User: The target is the UPF0223 protein GCM10007971_20360 from Bacilli.

Target sequence: MSYSYPIDETWSQQEIVDVVNFFNLIEQAYENQVRRDDIIALYRRFKEIVPSKSEEKQLFATFTKASGYAPYPVVKQARNPEVKNIRM

Starting nanobody, numbered sequentially along the chain: EVQLVESGGGVVQPGGSLRLSCAASGFTFSDYLMYWYRQAAGIERELIASITPNGSPSYVDSVKGRFTISRDNSENTMYLQMNSLRAEDTGLYYCATPTVDNGRVYDVWGQGTLVTVSS

Modelled complex:
Amino acid sequence: MSYSYPIDETWSQQEIVDVVNFFNLIEQAYENQVRRDDIIALYRRFKEIVPSKSEEKQLFATFTKASGYAPYPVVKQARNPEVKNIRM
Amino acid sequence: EVQLVESGGGVVQPGGSLRLSCAASGFTFSDYLMYWYRQAAGIERELIASITPNGSPSYVDSVKGRFTISRDNSENTMYLQMNSLRAEDTGLYYCATPTVDNGRVYDVWGQGTLVTVSS
Repeated sequence: MSYSYPIDETWSQQEIVDVVNFFNLIEQAYENQVRRDDIIALYRRFKEIVPSKSEEKQLFATFTKASGYAPYPVVKQARNPEVKNIRM
Repeated sequence: EVQLVESGGGVVQPGGSLRLSCAASGFTFSDYLMYWYRQAAGIERELIASITPNGSPSYVDSVKGRFTISRDNSENTMYLQMNSLRAEDTGLYYCATPTVDNGRVYDVWGQGTLVTVSS
């Protein structure tokens, strides 16, 4: 596990932890399988920390460049309430 | 100081069971996603299971149905129950978490606990 996650130096320590947990869960969606509800919960917290769509897109692009995993397809699947588990 | 300490490894026959523990200290354990990795000789560490702060588990296909990850946030401890062990499960088992120190993200690893599956 690498610490190459995109983080903002202005975030509190708790905010960094919450964002790192979100990106970790995105990785798990590609490497294994995750619950839809977990993605929704962590994404909701991510949006509280990063409310700007522009900033979200920048962070997602940075994460994809570093990891090879794209967060948006995972979040998109998680919006479908008939999906119980997400495996990319 | 952030610390992870694994225990419970040993020698077991194929088909046997072991229960690993990961004791955590120096951080708010209940806030973090936690991982089990293993490393066989000559192979890179591989993720085998993860667990969310609220206890939702995930597994790679090779261990699904045989291994159970769990956590006890009141005891700052994560567990891995390993059943139906196979020779290919032999390796050094690590717990890990990305943690935050001084605004920087670091991976924290335990020392590992050795699991040997042999007849």

Advisor: The structures and binding effects that follow may be plausible, but all are computed rather than measured.

User: In the first round, is the variant with L33P and S56Y predicted to be the better binder?

Advisor: No, it is predicted to be far worse than the starting design, our reference. Binder L33 in CDR1 rests against target N21 and N24, with a backbone hydrogen bond to N21, while binder S56 in CDR2 hydrogen-bonds to target D38. The variant cannot be placed reliably. Proline may distort the backbone and tyrosine may crowd its neighbours, but this round cannot separate them.

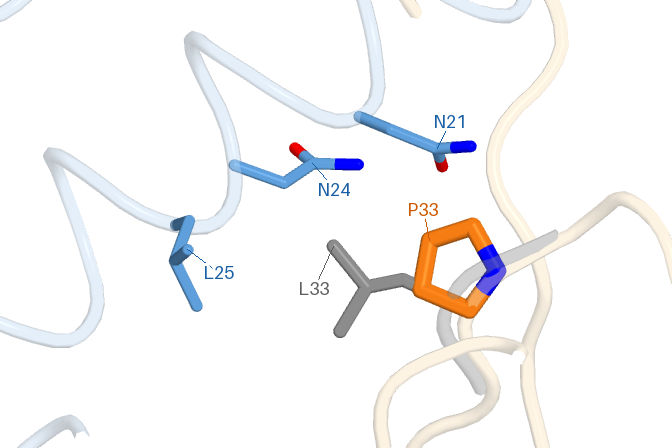
L33P is overlaid on the reference pose near target N21, N24 and L25, with the old side chain gray, the new one orange and target residues blue. Here and below, any dashes link polar atoms that lie close in one sampled model; the description keeps to bonds found in a majority of the models.

User: Suppose T52Y is introduced into the binder. What happens to its binding?

Advisor: It probably weakens a great deal. T52 in CDR2 only grazes target L25 and D38, and with tyrosine no dependable binding arrangement emerges. The space may be too small for an aromatic ring.

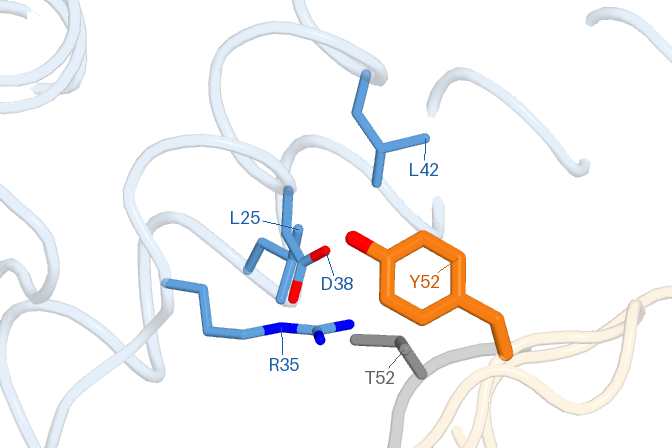
T52Y is shown with target L25, R35, D38 and L42.

User: Is binding gained or reduced with L33V?

Advisor: Reduced, according to the prediction. Valine is still hydrophobic, but it is shorter and branches closer to the backbone, so it may not reach target N21 and N24 as leucine does. That is an inference, since the variant's placement is uncertain.

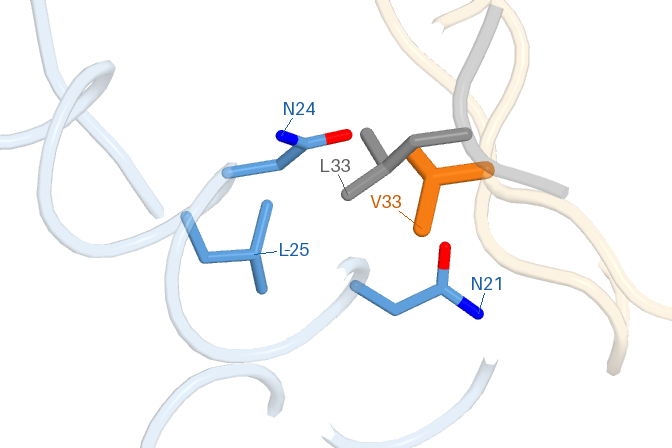
L33V is shown beside target N21, N24 and L25.

User: What happens to affinity when S56Y is introduced alone?

Advisor: Predicted affinity falls. Serine's small hydroxyl reaches target D38, whereas the tyrosine variant has no trustworthy pose. Tyrosine carries its hydroxyl much farther out, on a ring that may not fit here.

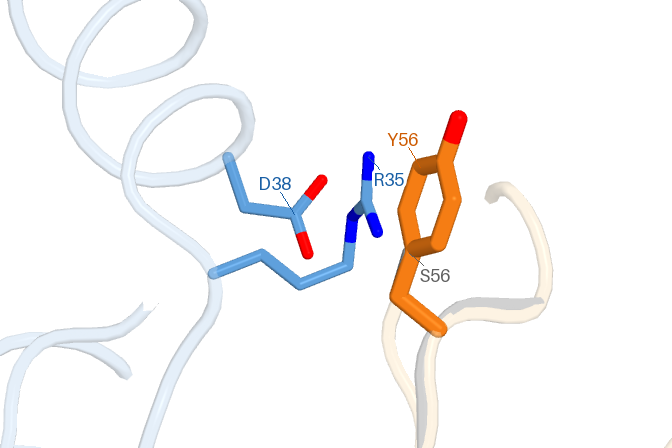
S56Y is overlaid on the reference pose near target R35 and D38.

User: Is the variant with Y32L and Y59T predicted to bind better?

Advisor: No, it is predicted to be worse. In the reference, Y32 in CDR1 lies against target V17, and the backbone of Y59 in CDR2 hydrogen-bonds to target N32. With both rings removed, the modelled complex is too uncertain to show which change matters.

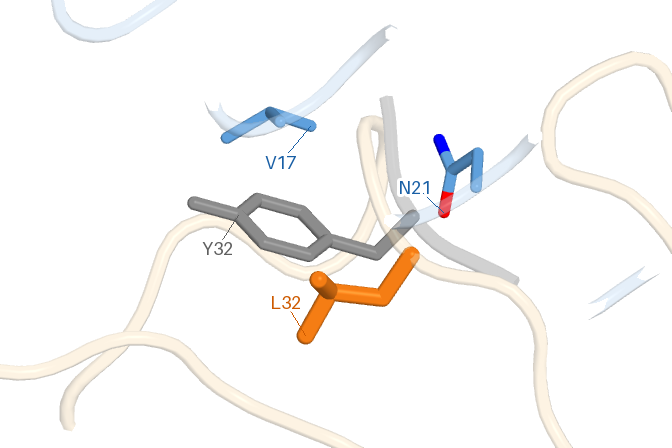
Y32L is shown with target V17 and N21.

User: Suppose the binder carries Y32N. How does binding respond?

Advisor: It likely weakens sharply. A small polar amide replaces the ring that covers target V17, and no reliable pose results. Because this change comes alone, it suggests that tyrosine's broad surface matters, either for the contact or for shaping CDR1.

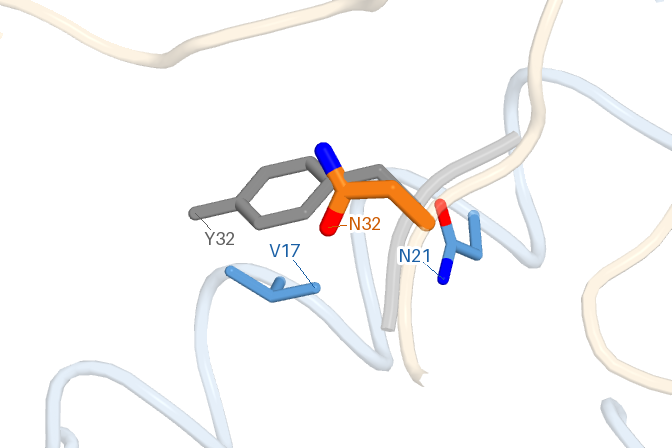
Y32N is shown beside target V17 and N21.

User: Is binding gained or reduced with D31Y?

Advisor: Gained, by a large predicted margin, and this variant becomes the reference. D31 in CDR1 offers only a backbone hydrogen bond to target N21. Tyrosine keeps it and also settles against target Q14 and V17, so the gain plausibly comes from covering more of that helix. Nearby, binder L33 trades its contact with target N24 for one with L25.

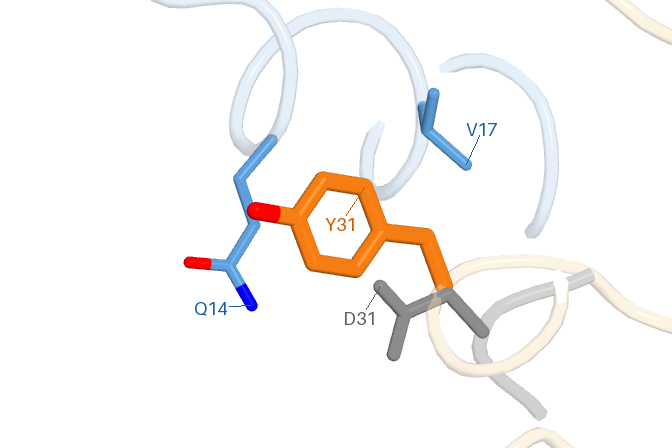
D31Y is shown with target Q14 and V17.

User: With D31Y carried forward, what happens to affinity when L33K is added?

Advisor: Computed affinity falls steeply. Leucine now nestles against target N21 and L25, while the lysine variant cannot be positioned with confidence. Burying a charge beside the hydrophobic target L25 is probably costly.

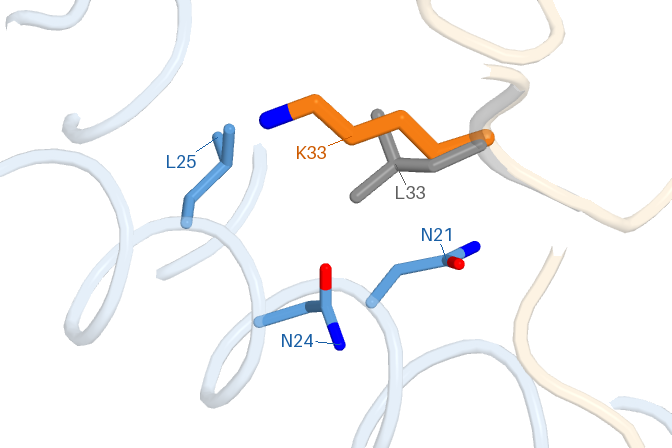
L33K is overlaid on the reference pose near target N21, N24 and L25.

User: Is the L33Y variant predicted to be the better binder?

Advisor: No, it is predicted to be far worse. Its contacts are unresolved, but the ring may be too bulky for leucine's place against target N21 and L25. Together, the changes here suggest a need for a medium-sized, nonpolar side chain of leucine's shape.

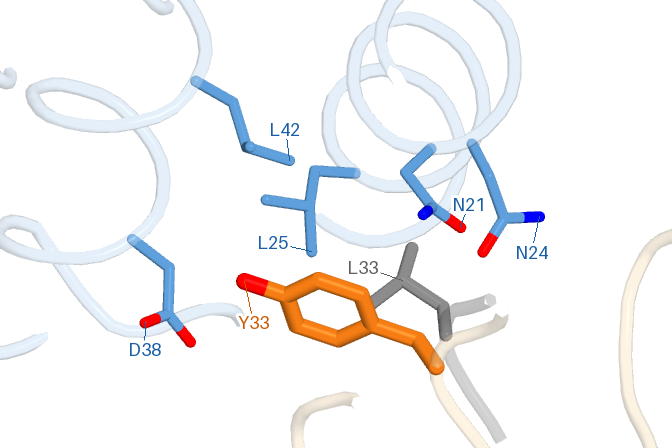
L33Y is shown among target N21, N24, L25, D38 and L42.

User: Suppose D107N is introduced. What happens to binding?

Advisor: It probably weakens greatly. D107 in CDR3 only brushes target M1, whereas asparagine lies against it and the two backbones hydrogen-bond. Binder framework residue L47 also gains contact with target Q28. These added contacts do not explain the loss.

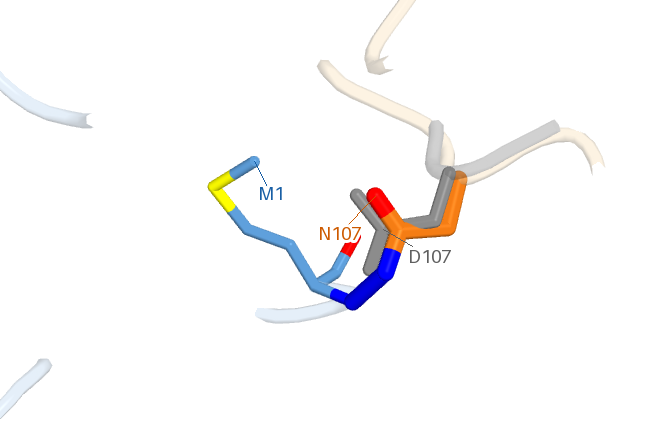
D107N is shown beside target M1.

User: Is binding gained or reduced with T52I and G103L together?

Advisor: Gained, and strongly so in the prediction, so both join D31Y in the reference. Isoleucine sits against target D38, as threonine does by this point. In CDR3, G103 hardly reaches target I7, while leucine leans on target E9. The backbone of binder P57 also gains a hydrogen bond to target R35. Extra nonpolar bulk may improve the fit at either site, but neither change can be credited alone.

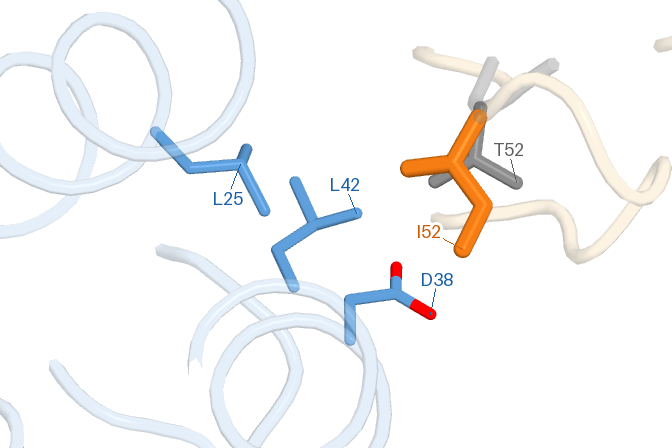
T52I is shown with target L25, D38 and L42.

User: What happens to affinity when Y32V and Y35W are introduced?

Advisor: It is predicted to fall a long way. Valine retains little of tyrosine's contact with target V17. Y35 in CDR1 hydrogen-bonds to target N24 and rests on Q28, and tryptophan reverses those roles. Binder L33 loses its packing against target N21 and L25, and binder Y37 its hydrogen bond to target Q28. New links from binder L47 and S50 to target Q28, and a salt bridge from binder D61 to target R87, apparently fail to compensate.

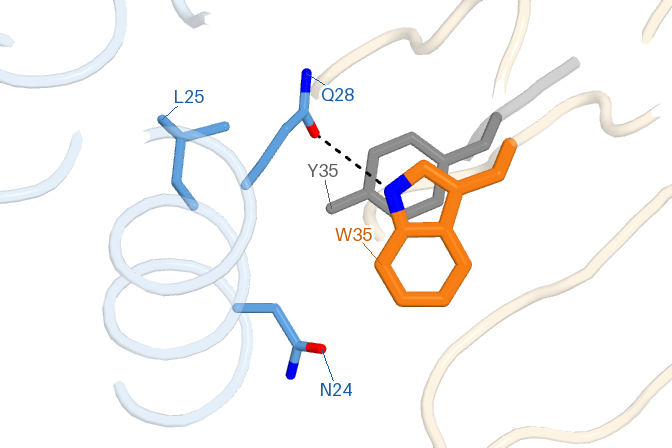
Y35W is shown with target N24, L25 and Q28.

User: Is the S56D variant predicted to bind better?

Advisor: No, it is predicted to be comparable, and the reference keeps serine. S56 now hydrogen-bonds to target R35 and D38. Aspartate loses both bonds and puts a negative charge near target D38, so the contacts do not account for the tolerance. Given the tyrosine result, size may matter more here than those bonds.

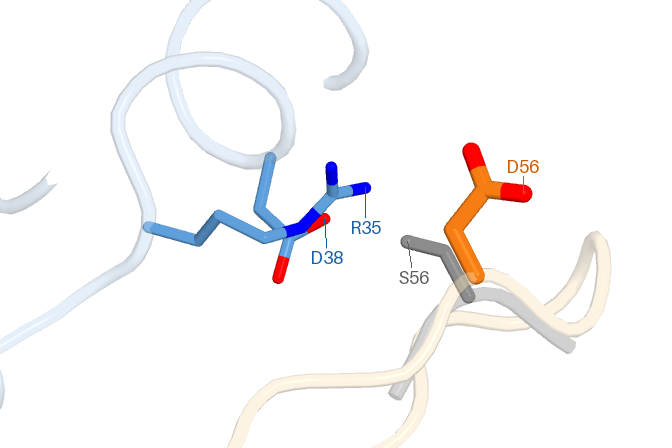
S56D is shown beside target R35 and D38.

User: Suppose P53G and S58A are introduced. What becomes of binding?

Advisor: It likely weakens. In CDR2, P53 skims target N21 and glycine makes no lasting contact, while both serine and alanine at 58 touch target R35. The contacts explain little. Glycine may loosen a loop that proline stiffens, though its effect is not isolated.

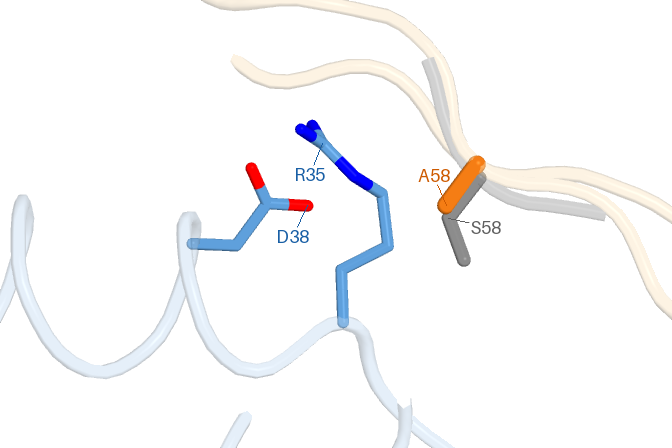
S58A is shown with target R35 and D38.

User: Is binding gained or reduced with R104S?

Advisor: Neither; it is predicted to be about the same, and the reference stands. R104 in CDR3 hydrogen-bonds to target S2, while serine only grazes target S2 and Y3. That bond near the chain's end appears to contribute little.

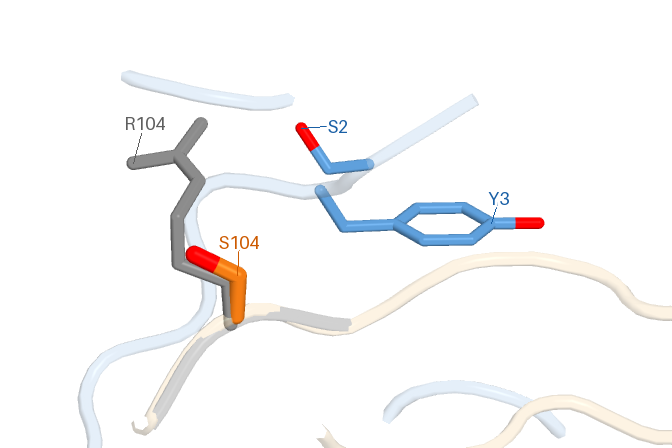
R104S is shown beside target S2 and Y3.

User: What happens to affinity with Y32W and S56G?

Advisor: Modelled affinity falls. Tryptophan keeps the contact with target V17 and adds V20, and binder Y31 gains a hydrogen bond to target Q14. Glycine gives up serine's bonds to target R35 and D38. Since S56D loses those without a clear penalty, a looser CDR2 or an awkward fit of the larger ring may be responsible.

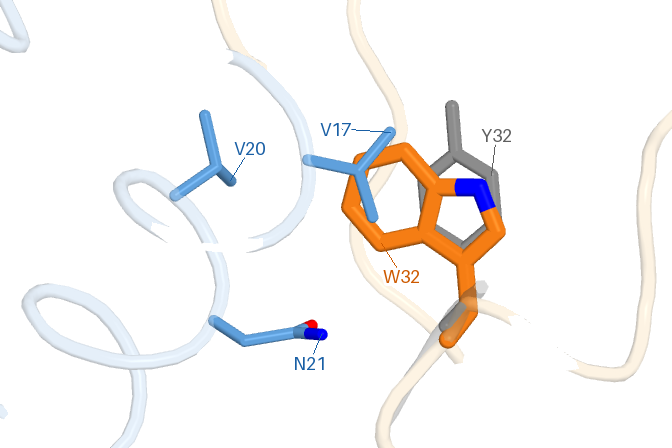
Y32W is shown with target V17, V20 and N21.

User: Is the variant with Y31R and S58D predicted to be the better binder?

Advisor: No, it is predicted to be worse. Arginine keeps the contacts with target Q14 and N21 and forms a salt bridge to target D18, but it loses V17 and approaches the target's positive R45. Aspartate at 58 stays against target R35 and adds a hydrogen bond to its backbone, yet lies near the target's negative D38. Repulsion at either site, or the lost ring packing, may outweigh the new bonds.

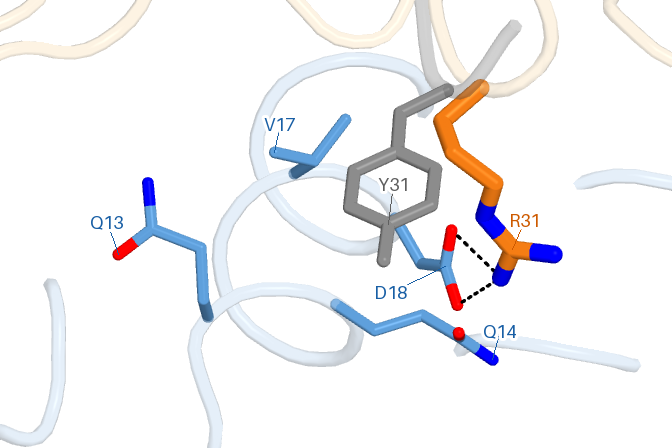
Y31R is shown with target Q13, Q14, V17 and D18.

User: Suppose V105I is introduced. What happens to binding?

Advisor: It probably weakens. V105 in CDR3 pairs its backbone with that of target Y3 and touches target Y5 and V20. Isoleucine keeps all this and reaches target I7, but binder P57 loses its backbone bond to target R35. The extra bulk may shift how the whole nanobody sits.

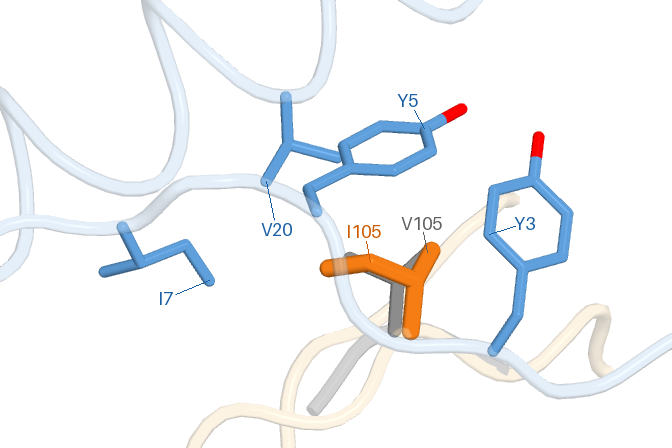
V105I is shown among target Y3, Y5, I7 and V20.

User: Which design is best overall?

Advisor: The one carrying D31Y, T52I and G103L. It is predicted to bind far better than the start, with a confidently modelled interface.

Its sequence: EVQLVESGGGVVQPGGSLRLSCAASGFTFSYYLMYWYRQAAGIERELIASIIPNGSPSYVDSVKGRFTISRDNSENTMYLQMNSLRAEDTGLYYCATPTVDNLRVYDVWGQGTLVTVSS

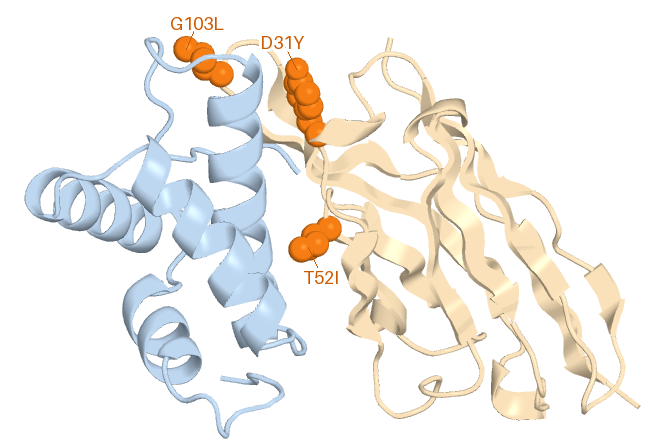
The whole final complex shows the target in pale blue, the binder in pale orange and the side chains that differ from the start as orange spheres.

User: What does this target want from a binder?

Advisor: The predictions favor aromatic and nonpolar CDR1 side chains along the target helix from Q14 to Q28. That means tyrosines at binder positions 31 and 32 over target V17, leucine at 33 against target N21 and L25, and tyrosine at 35 bonding to target N24, with framework Y37 bonding to target Q28.

In CDR2, they favor isoleucine at 52 and a compact residue at 56, near target D38 and R35, with binder P53 and S58 retained. In CDR3, they favor leucine at 103 against target E9, though its benefit is seen only together with T52I. Binder V100 and V105 cover target V20, while the backbones of binder V105 and D107 pair with target Y3 and M1. Aspartate is strongly preferred to asparagine at 107, whereas 104 tolerates serine.

The predictions argue against replacing binder Y32 or L33, putting tyrosine at 52 or 56, or enlarging V105. They also caution against trusting an added contact by itself, since several variants gain one and are still expected to bind more weakly.